Nanobody variants against a YlxR domain-containing protein

Target, a YlxR domain-containing protein: MRQRARLDASGRLSPVRTCVGCRSRAAQSDLVRLVVEDGVVTPDPTRRMPGRGAYLHSDPQCWESAERRKVWSRVFPVPAGGLDTSRVAARVAAASHVGVGQASR

Starting nanobody (VHH), numbered sequentially along the chain: EVQLVESGGGLVQPGGSLRLSCAASGFNSSSHWMSWVRQAPGKGLEWVATINVKGSGTDYVDSVKGRFTISRDNAKKSLYLQMNSLRAEDTAVYYCAKLPQGRGGFDSRGQGTLVTVSS

Co-folded model of the target and the binder:
Amino acid sequence: MRQRARLDASGRLSPVRTCVGCRSRAAQSDLVRLVVEDGVVTPDPTRRMPGRGAYLHSDPQCWESAERRKVWSRVFPVPAGGLDTSRVAARVAAASHVGVGQASR
Amino acid sequence: EVQLVESGGGLVQPGGSLRLSCAASGFNSSSHWMSWVRQAPGKGLEWVATINVKGSGTDYVDSVKGRFTISRDNAKKSLYLQMNSLRAEDTAVYYCAKLPQGRGGFDSRGQGTLVTVSS
């Protein structure tokens, strides 16, 4: 099995993963890993949680694409009550405000 | 041209509540992530809350979690902020904002609505 790798934003070598939103390949460190825990799609930023992972850019456009294409039910087991994606949306929301304030002059 | 008009601000005592509204026009606001930001007197902008297109994902600055609720009504092209248990440090001009595509910060916001929390 061959792993592909790419330099991330900090210049470190990282495995390549595909974003489930935009379908583009990116360095793993530029994506957030997602796992399911009790029917909740849960961000795993340290990449230490067990289970099958999926990867997403922390970007509203990638999140909206994943929602539109119903990606979650294709990549994760779906319990009877469905999947809760609200924590992923919240993490993307948190990342999207990084430029608010003094730095955005 | 994007227009955002905030309303609902006013003077309220500590522990009180206010509900802010934002009317959006000039763009398809129902297809954008929206935010509330605020600016206290003499301070820079502070992000307060963000909501995704469907309203299923929200996030808040820690100082308002449990007290403020962001919501939206896409049919009315409106954004809301329910503010409960208000404190003096919540005093600020509140703005609604459209999140930019691909860059940090906020490209568009209204003129704001003043919230004053004082005894």
């Amino acid at each position: 099995m061959r792993q592909r790798a790419r330099l991330d934003a900090s210049g470190r070598l990282s495995p390549v993963r595909t974003c489930v939103g935009c379908r583009s390949r990116a360095a793993q460190s530029d994506l957030v890993r997602l796992v399911v825990e009790d029917g909740v799609v849960t961000p795993d930023p340290t990449r230490r949680m067990p289970g099958r992972g999926a990867y997403l850019h922390s970007d509203p456009q990638c999140w909206e694409s994943a929602e539109r294409r119903k990606v979650w039910s294709r990549v994760f087991p779906v319990p009877a009550g469905g999947l809760d994606t609200s924590r992923v949306a919240a993490r993307v929301a948190a990342a999207s405000h990084v430029g608010v304030g003094q730095a955005s002059r | 041209e994007v227009q955002l008009v905030e309303s609902g601000g006013g003077l309220v005592q500590p522990g009180g509540s206010l509900r802010l509204s934002c009317a959006a026009s000039g763009f398809n606001s129902s297809s954008h992530w929206m935010s509330w930001v605020r600016q206290a007197p003499g301070k820079g902008l502070e992000w307060v809350a963000t909501i995704n297109v469907k309203g299923s994902g929200t996030d808040y600055v820690d100082s308002v979690k449990g007290r403020f609720t962001i919501s939206r009504d896409n049919a009315k092209k409106s954004l809301y902020l329910q503010m409960n248990s208000l404190r003096a440090e919540d005093t600020a001009v509140y703005y609604c904002a459209k999140l930019p595509q691909g860059r940090g910060g906020f490209d568009s916001r209204g003129q704001g609505t003043l919230v004053t929390v004082s005894s």

All structures and outcomes here are computed predictions, not laboratory measurements.

1. The W33Q, N52D, G57E variant is predicted to be a weaker binder than the starting nanobody, which remains the working design. Before the change, binder W33 lies against target P60, W63, E64, V92 and A93 and hydrogen-bonds to E64, while binder N52 and G57 only graze the surface. The variant cannot be placed reliably. Losing the large ring is a plausible cause, but the two added acids may also contribute.

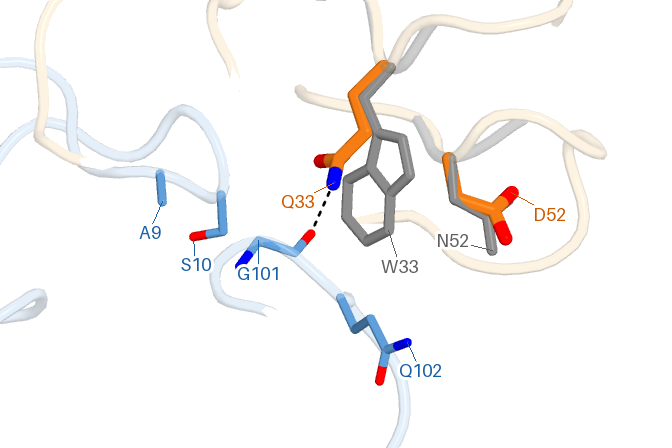
W33Q and N52D with the old binder laid onto the new pose, showing old side chains in gray, new ones in orange, and target A9, S10, G101 and Q102 in blue. Each close-up shows one of several predicted models, with close polar atoms joined by dashes; the text counts only contacts that most of the models share.

2. If W33F is made alone, binding is predicted to be poorer. No dependable pose emerges, and W33 stays. Phenylalanine is aromatic, but it is smaller than tryptophan and has no ring NH to donate a hydrogen bond, so it probably serves the patch around target W63 and E64 less well.

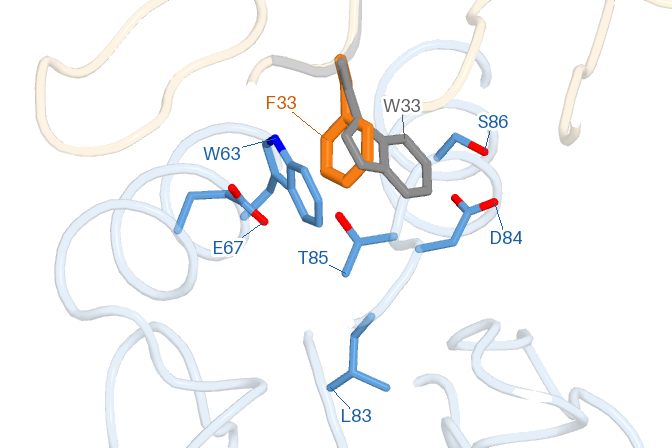
W33F with the old binder overlaid on the new pose, near target W63, E67 and L83 to S86.

3. All told, the G104Y variant is expected to bind the target more weakly. Binder G104, in CDR3, only brushes target S104, and the tyrosine variant has no trustworthy placement. The loop may need glycine's small size or flexibility, though the contacts do not establish this. The mutation is dropped.

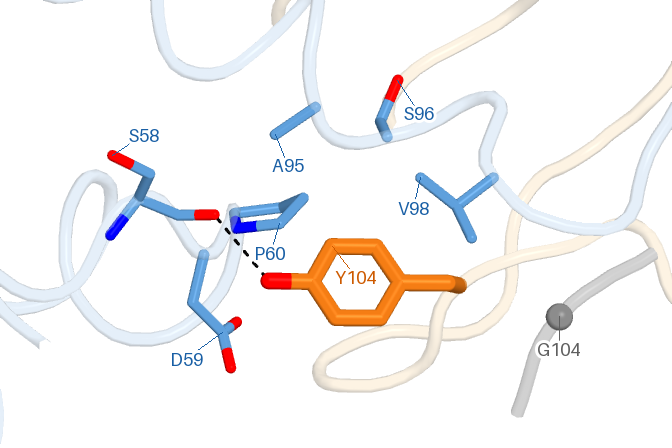
G104Y with the old binder overlaid on the new pose, near target S58, D59, P60, A95, S96 and V98.

4. Should N52L, V53S and G57Y be made together, recognition of the target is predicted to deteriorate. Of these CDR2 residues, V53 is the most engaged, resting on target E64 and hydrogen-bonding to it through the backbone. Serine could weaken that packing, but the new pose is uncertain and no single mutation can be blamed. None is kept.

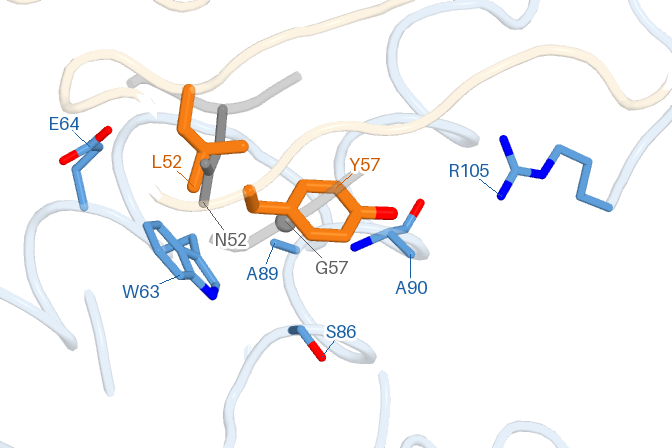
G57Y and N52L with target W63, E64, S86, A89, A90 and R105.

5. The W33F, N52L, F106R variant is expected to bind about as well as the working design. In a shifted pose, binder F33 reaches only target P60 and S96 and lacks the hydrogen bond to E64, while binder L52 covers target P60, W63, A89, V92 and A93. Binder R106 gives up the contact F106 has with target V100, and binder T50 and S56 gain hydrogen bonds to target S96 and W63, respectively. Leucine seems to take over much of the tryptophan's surface, which may explain why W33F is tolerated here but not alone. The working design is unchanged.

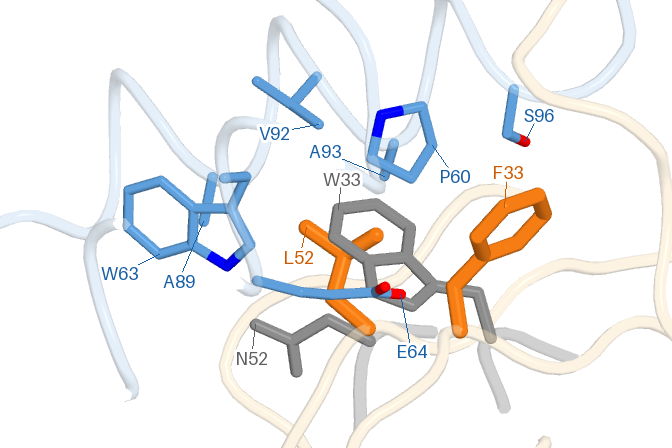
W33F and N52L with target P60, W63, E64, A89, V92, A93 and S96.

6. The N28T variant is essentially no different from the working design in predicted binding. Binder N28, in CDR1, has no lasting contact with the target, which fits a neutral result, although the variant's own pose is uncertain. N28 stays.

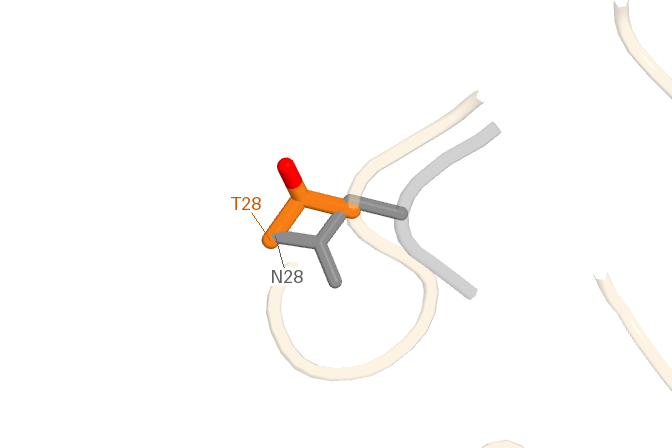
N28T, with no target residue close enough to be drawn.

7. If N52V and V53T are made, modelled binding is poorer. Binder N52 lightly touches target W63, E64 and A89, and binder V53 sits against target E64. The pair removes a polar group at one position and adds one at the next, perhaps upsetting how CDR2 meets that glutamate. With no reliable pose, this remains a guess. Both mutations are discarded.

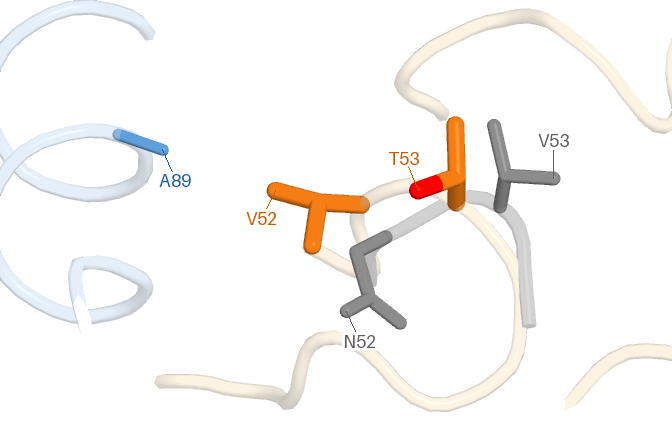
N52V and V53T with the old binder overlaid on the new pose, near target A89.

8. All told, the G57F, G105N variant is predicted to bind far more strongly. Where glycine only skims the target, binder F57 lies across target S86, A89, A90 and A93, a helix face whose small side chains leave room for a flat ring. Binder 105 merely trades a faint contact with target S104 for one with V98, so F57 is the likelier source of the gain, though this round does not separate the two. The pose shifts, bringing binder Q101 into a hydrogen bond with target Q61 and binder F106 onto target H97, while binder W47 leaves target V100 and binder D59 leaves target A94. This variant becomes the working design.

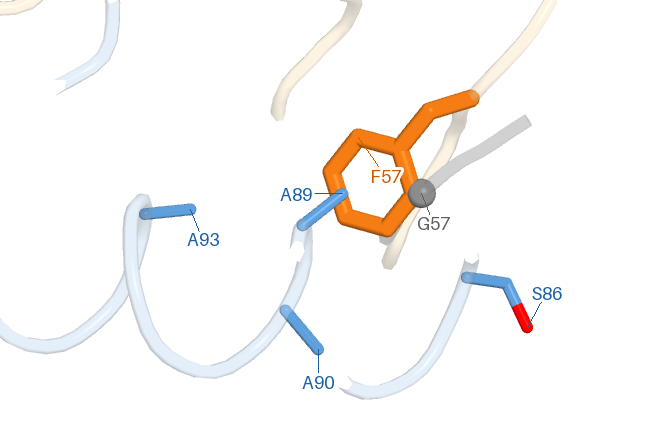
G57F with target S86, A89, A90 and A93.

9. Should N52V, F57E and F106L be made, recognition is expected to deteriorate sharply. In the working design, binder N52 now hydrogen-bonds to target E64, binder F57 covers the alanine-rich helix, and binder F106 meets target H97 and V100. The variant finds no convincing pose. Losing the amide and placing a charge against alanines could both be costly, but the effects are confounded. The mutations are not kept.

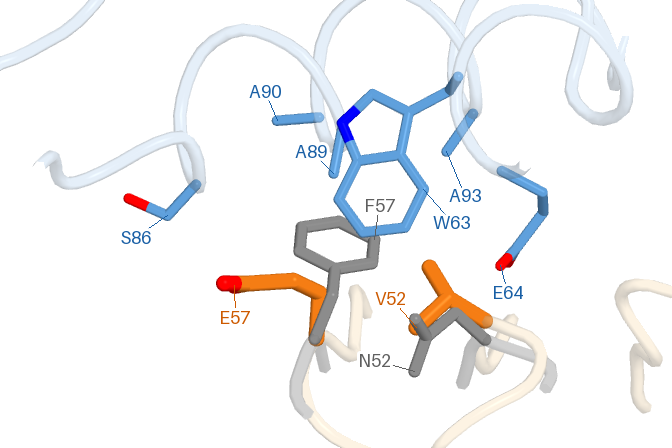
F57E and N52V with target W63, E64, S86, A89, A90 and A93.

10. The W33M, N52H variant is predicted to bind much less tightly than the working design. Both original residues hydrogen-bond to target E64, and binder W33 also spans two target helices. A flexible methionine and a bulkier histidine probably cannot reproduce this arrangement, though there is no firm pose to confirm it. W33 and N52 stay.

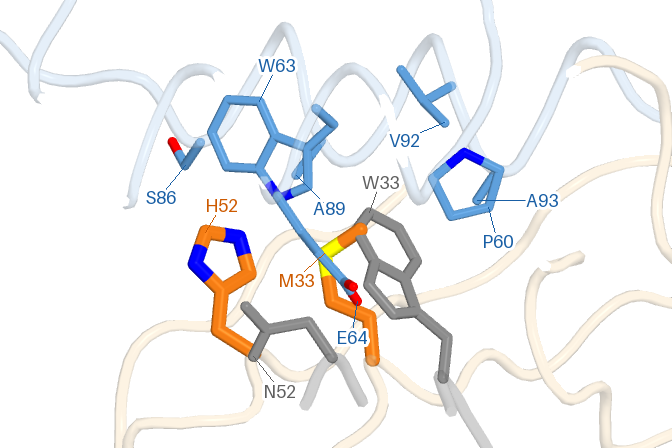
W33M and N52H with target P60, W63, E64, S86, A89, V92 and A93.

11. The F106E variant is a stronger predicted binder than the working design. Binder F106 rests on target H97 and V100, whereas the glutamate has no persistent target contact. As the pose shifts, binder Q101 loses its hydrogen bond to target Q61 but settles against target P60, and the backbone of binder G102 hydrogen-bonds to target D59. The contacts at position 106 do not explain the gain, which may come indirectly from CDR3 repositioning. F106E is carried forward.

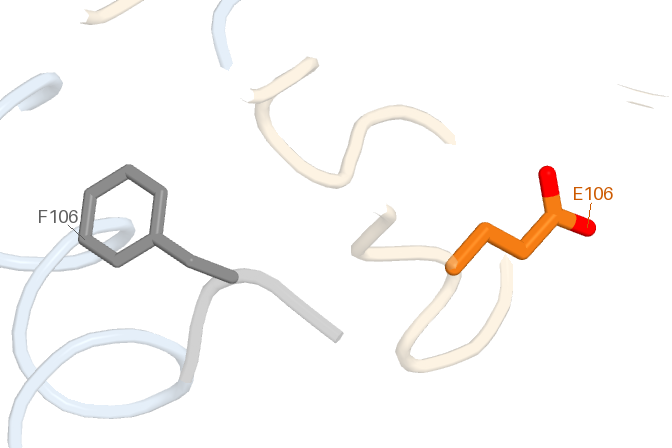
F106E with the old binder overlaid on the new pose and no target residue near enough to be drawn.

12. If F57T is made, binding is expected to be far poorer. Binder F57 covers target S86, A89 and A90, and with threonine the complex cannot be modelled with confidence. This single mutation shows that the position matters, presumably because a short, branched side chain cannot reach across the helix face as a ring does. F57 is retained.

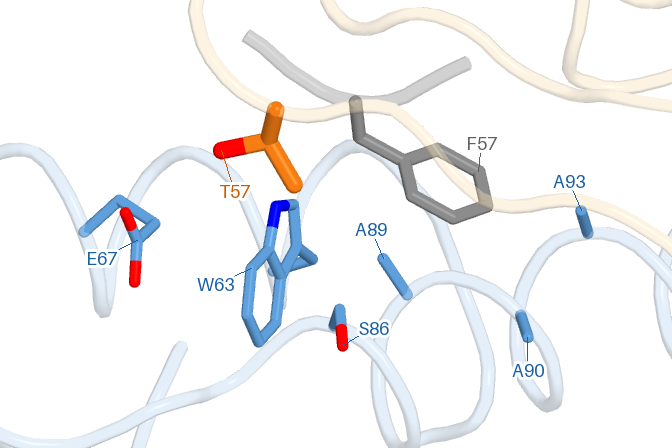
F57T with target W63, E67, S86, A89, A90 and A93.

13. All told, the W33F, T50H, D107N variant is computed to bind much more weakly. Binder T50 only grazes target A93 and H97, and binder D107 does the same at target G99 and V100, whereas binder W33 is extensively engaged. Round 2 makes W33F a suspect, but histidine might also crowd the interface, and the variant's placement is unresolved. All three are dropped.

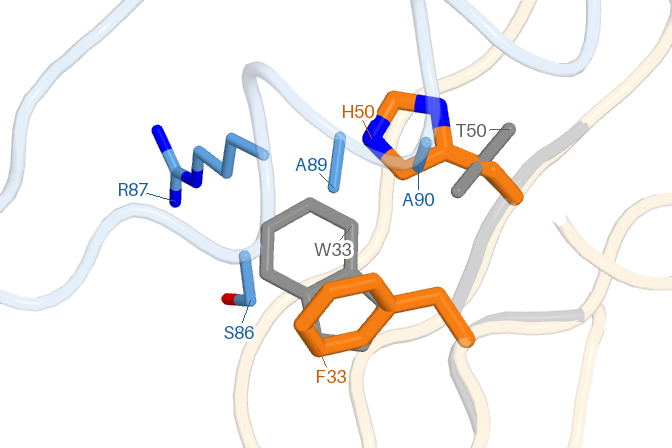
W33F and T50H with the old binder overlaid on the new pose, near target S86, R87, A89 and A90.

14. The F57A, Q101K variant is expected to bind far less tightly than the working design. Of the helix surface under the phenylalanine, binder A57 keeps only a glancing contact with target A89. Binder K101 replaces packing against target P60 and Q61 with a backbone-to-backbone hydrogen bond to Q61. The pose shifts, and target D59 loses its bond to binder G102 while meeting binder R103. Loss of the ring is the likeliest cause, in line with round 12, and neither mutation is kept.

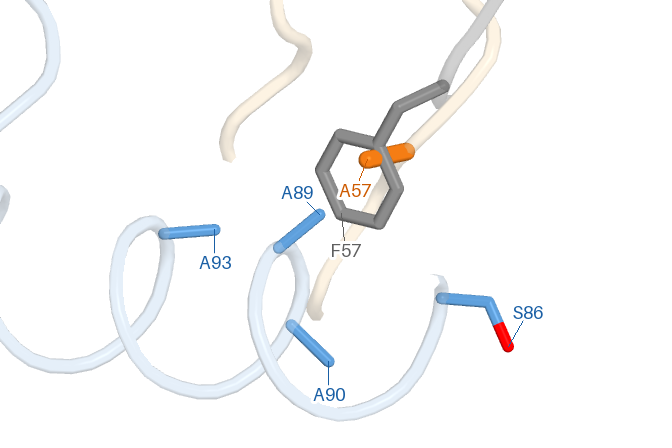
F57A with target S86, A89, A90 and A93.

15. The W33H variant is predicted to be a much weaker binder than the working design. Binder W33 contacts target P60, W63, E64, A89, V92 and A93, and the histidine variant has no well-defined pose. Histidine can donate a hydrogen bond, yet it falls short alone, as phenylalanine does, which suggests that this patch needs tryptophan's broad nonpolar surface. W33 stays.

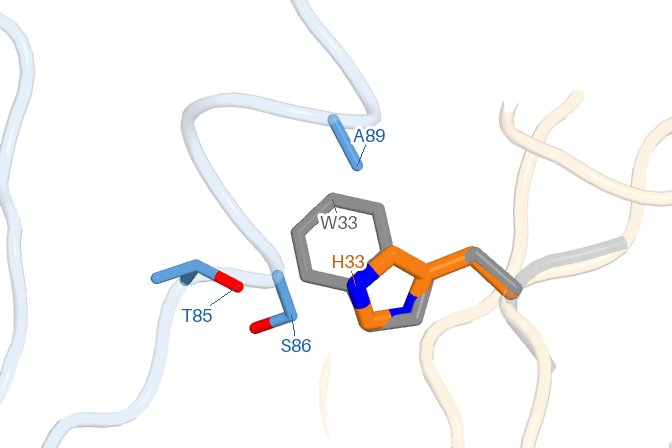
W33H with the old binder overlaid on the new pose, near target T85, S86 and A89.

16. Should D107Y be made, recognition of the target is predicted to improve. Binder D107 brushes target G99 and V100, and the tyrosine touches target S96, H97 and V100 just as lightly. The clearer gains lie elsewhere: binder S35 meets target H97, while binder framework residue L45 rests on target V100 and forms a backbone-to-backbone hydrogen bond with target G101. Replacing a charge with an aromatic ring may help this target loop settle against the framework. D107Y joins the working design.

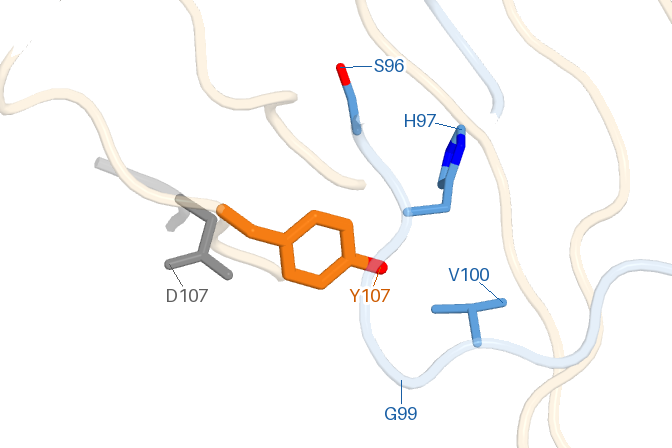
D107Y with target S96, H97, G99 and V100.

17. The S29F, G102K, N105G variant is expected to bind more tightly than the working design. Binder positions 29 and 105 have no stable target contact before or after. Binder K102 lies against target D59 and Q61, and the backbone hydrogen bond to target D59 passes from binder G102 to R103. Binder Q101 leaves target P60 and gains a backbone bond with target Q61. A positive side chain beside an aspartate is a plausible benefit, although G102K is not tested alone. All three are kept.

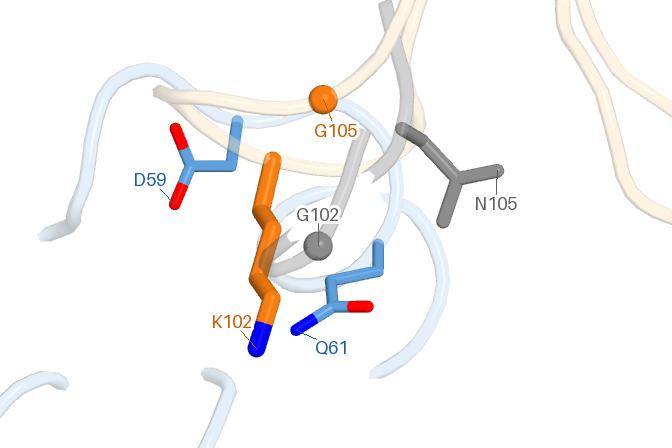
G102K and N105G with target D59 and Q61.

The best design overall comes from round 17: EVQLVESGGGLVQPGGSLRLSCAASGFNFSSHWMSWVRQAPGKGLEWVATINVKGSFTDYVDSVKGRFTISRDNAKKSLYLQMNSLRAEDTAVYYCAKLPQKRGGEYSRGQGTLVTVSS

It differs from the start by S29F, G57F, G102K, F106E and D107Y, with position 105 back to glycine. It is predicted to bind far better than the starting nanobody, and its interface is modelled with confidence.

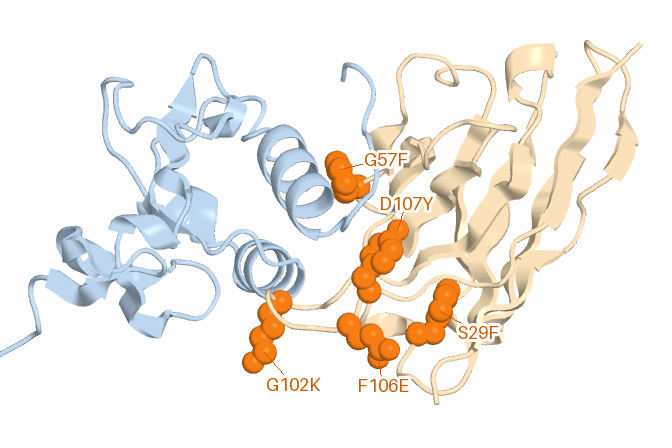
The whole final complex, with the target in pale blue, the binder in pale orange and the side chains that differ from the start as orange spheres.

The predictions favor two aromatic anchors on the target's helices: tryptophan at binder 33, spanning the patch around target W63 and V92, and phenylalanine at binder 57, covering target S86, A89 and A90. In the best design, target E64 takes hydrogen bonds from binder W33, N52 and the V53 backbone, though positions 52 and 53 are never varied alone.

In CDR3, the favored design presents basic side chains to target D59, with binder K102 alongside it and binder R103 forming a salt bridge. The predictions also prefer glutamate to phenylalanine at binder 106, apparently indirectly, and tyrosine to aspartate at binder 107, which ends up against target H97 along with binder S35, W47 and L99. The framework holds the rest of the target's tail, with nonpolar binder V37 and L45 on target V100 and a salt bridge from binder D59 to target R105.

The predictions argue against small side chains at binder 57, tyrosine at binder 104, and replacing binder W33. That last change breaks even only in a variant where leucine at binder 52 covers much of the vacated surface.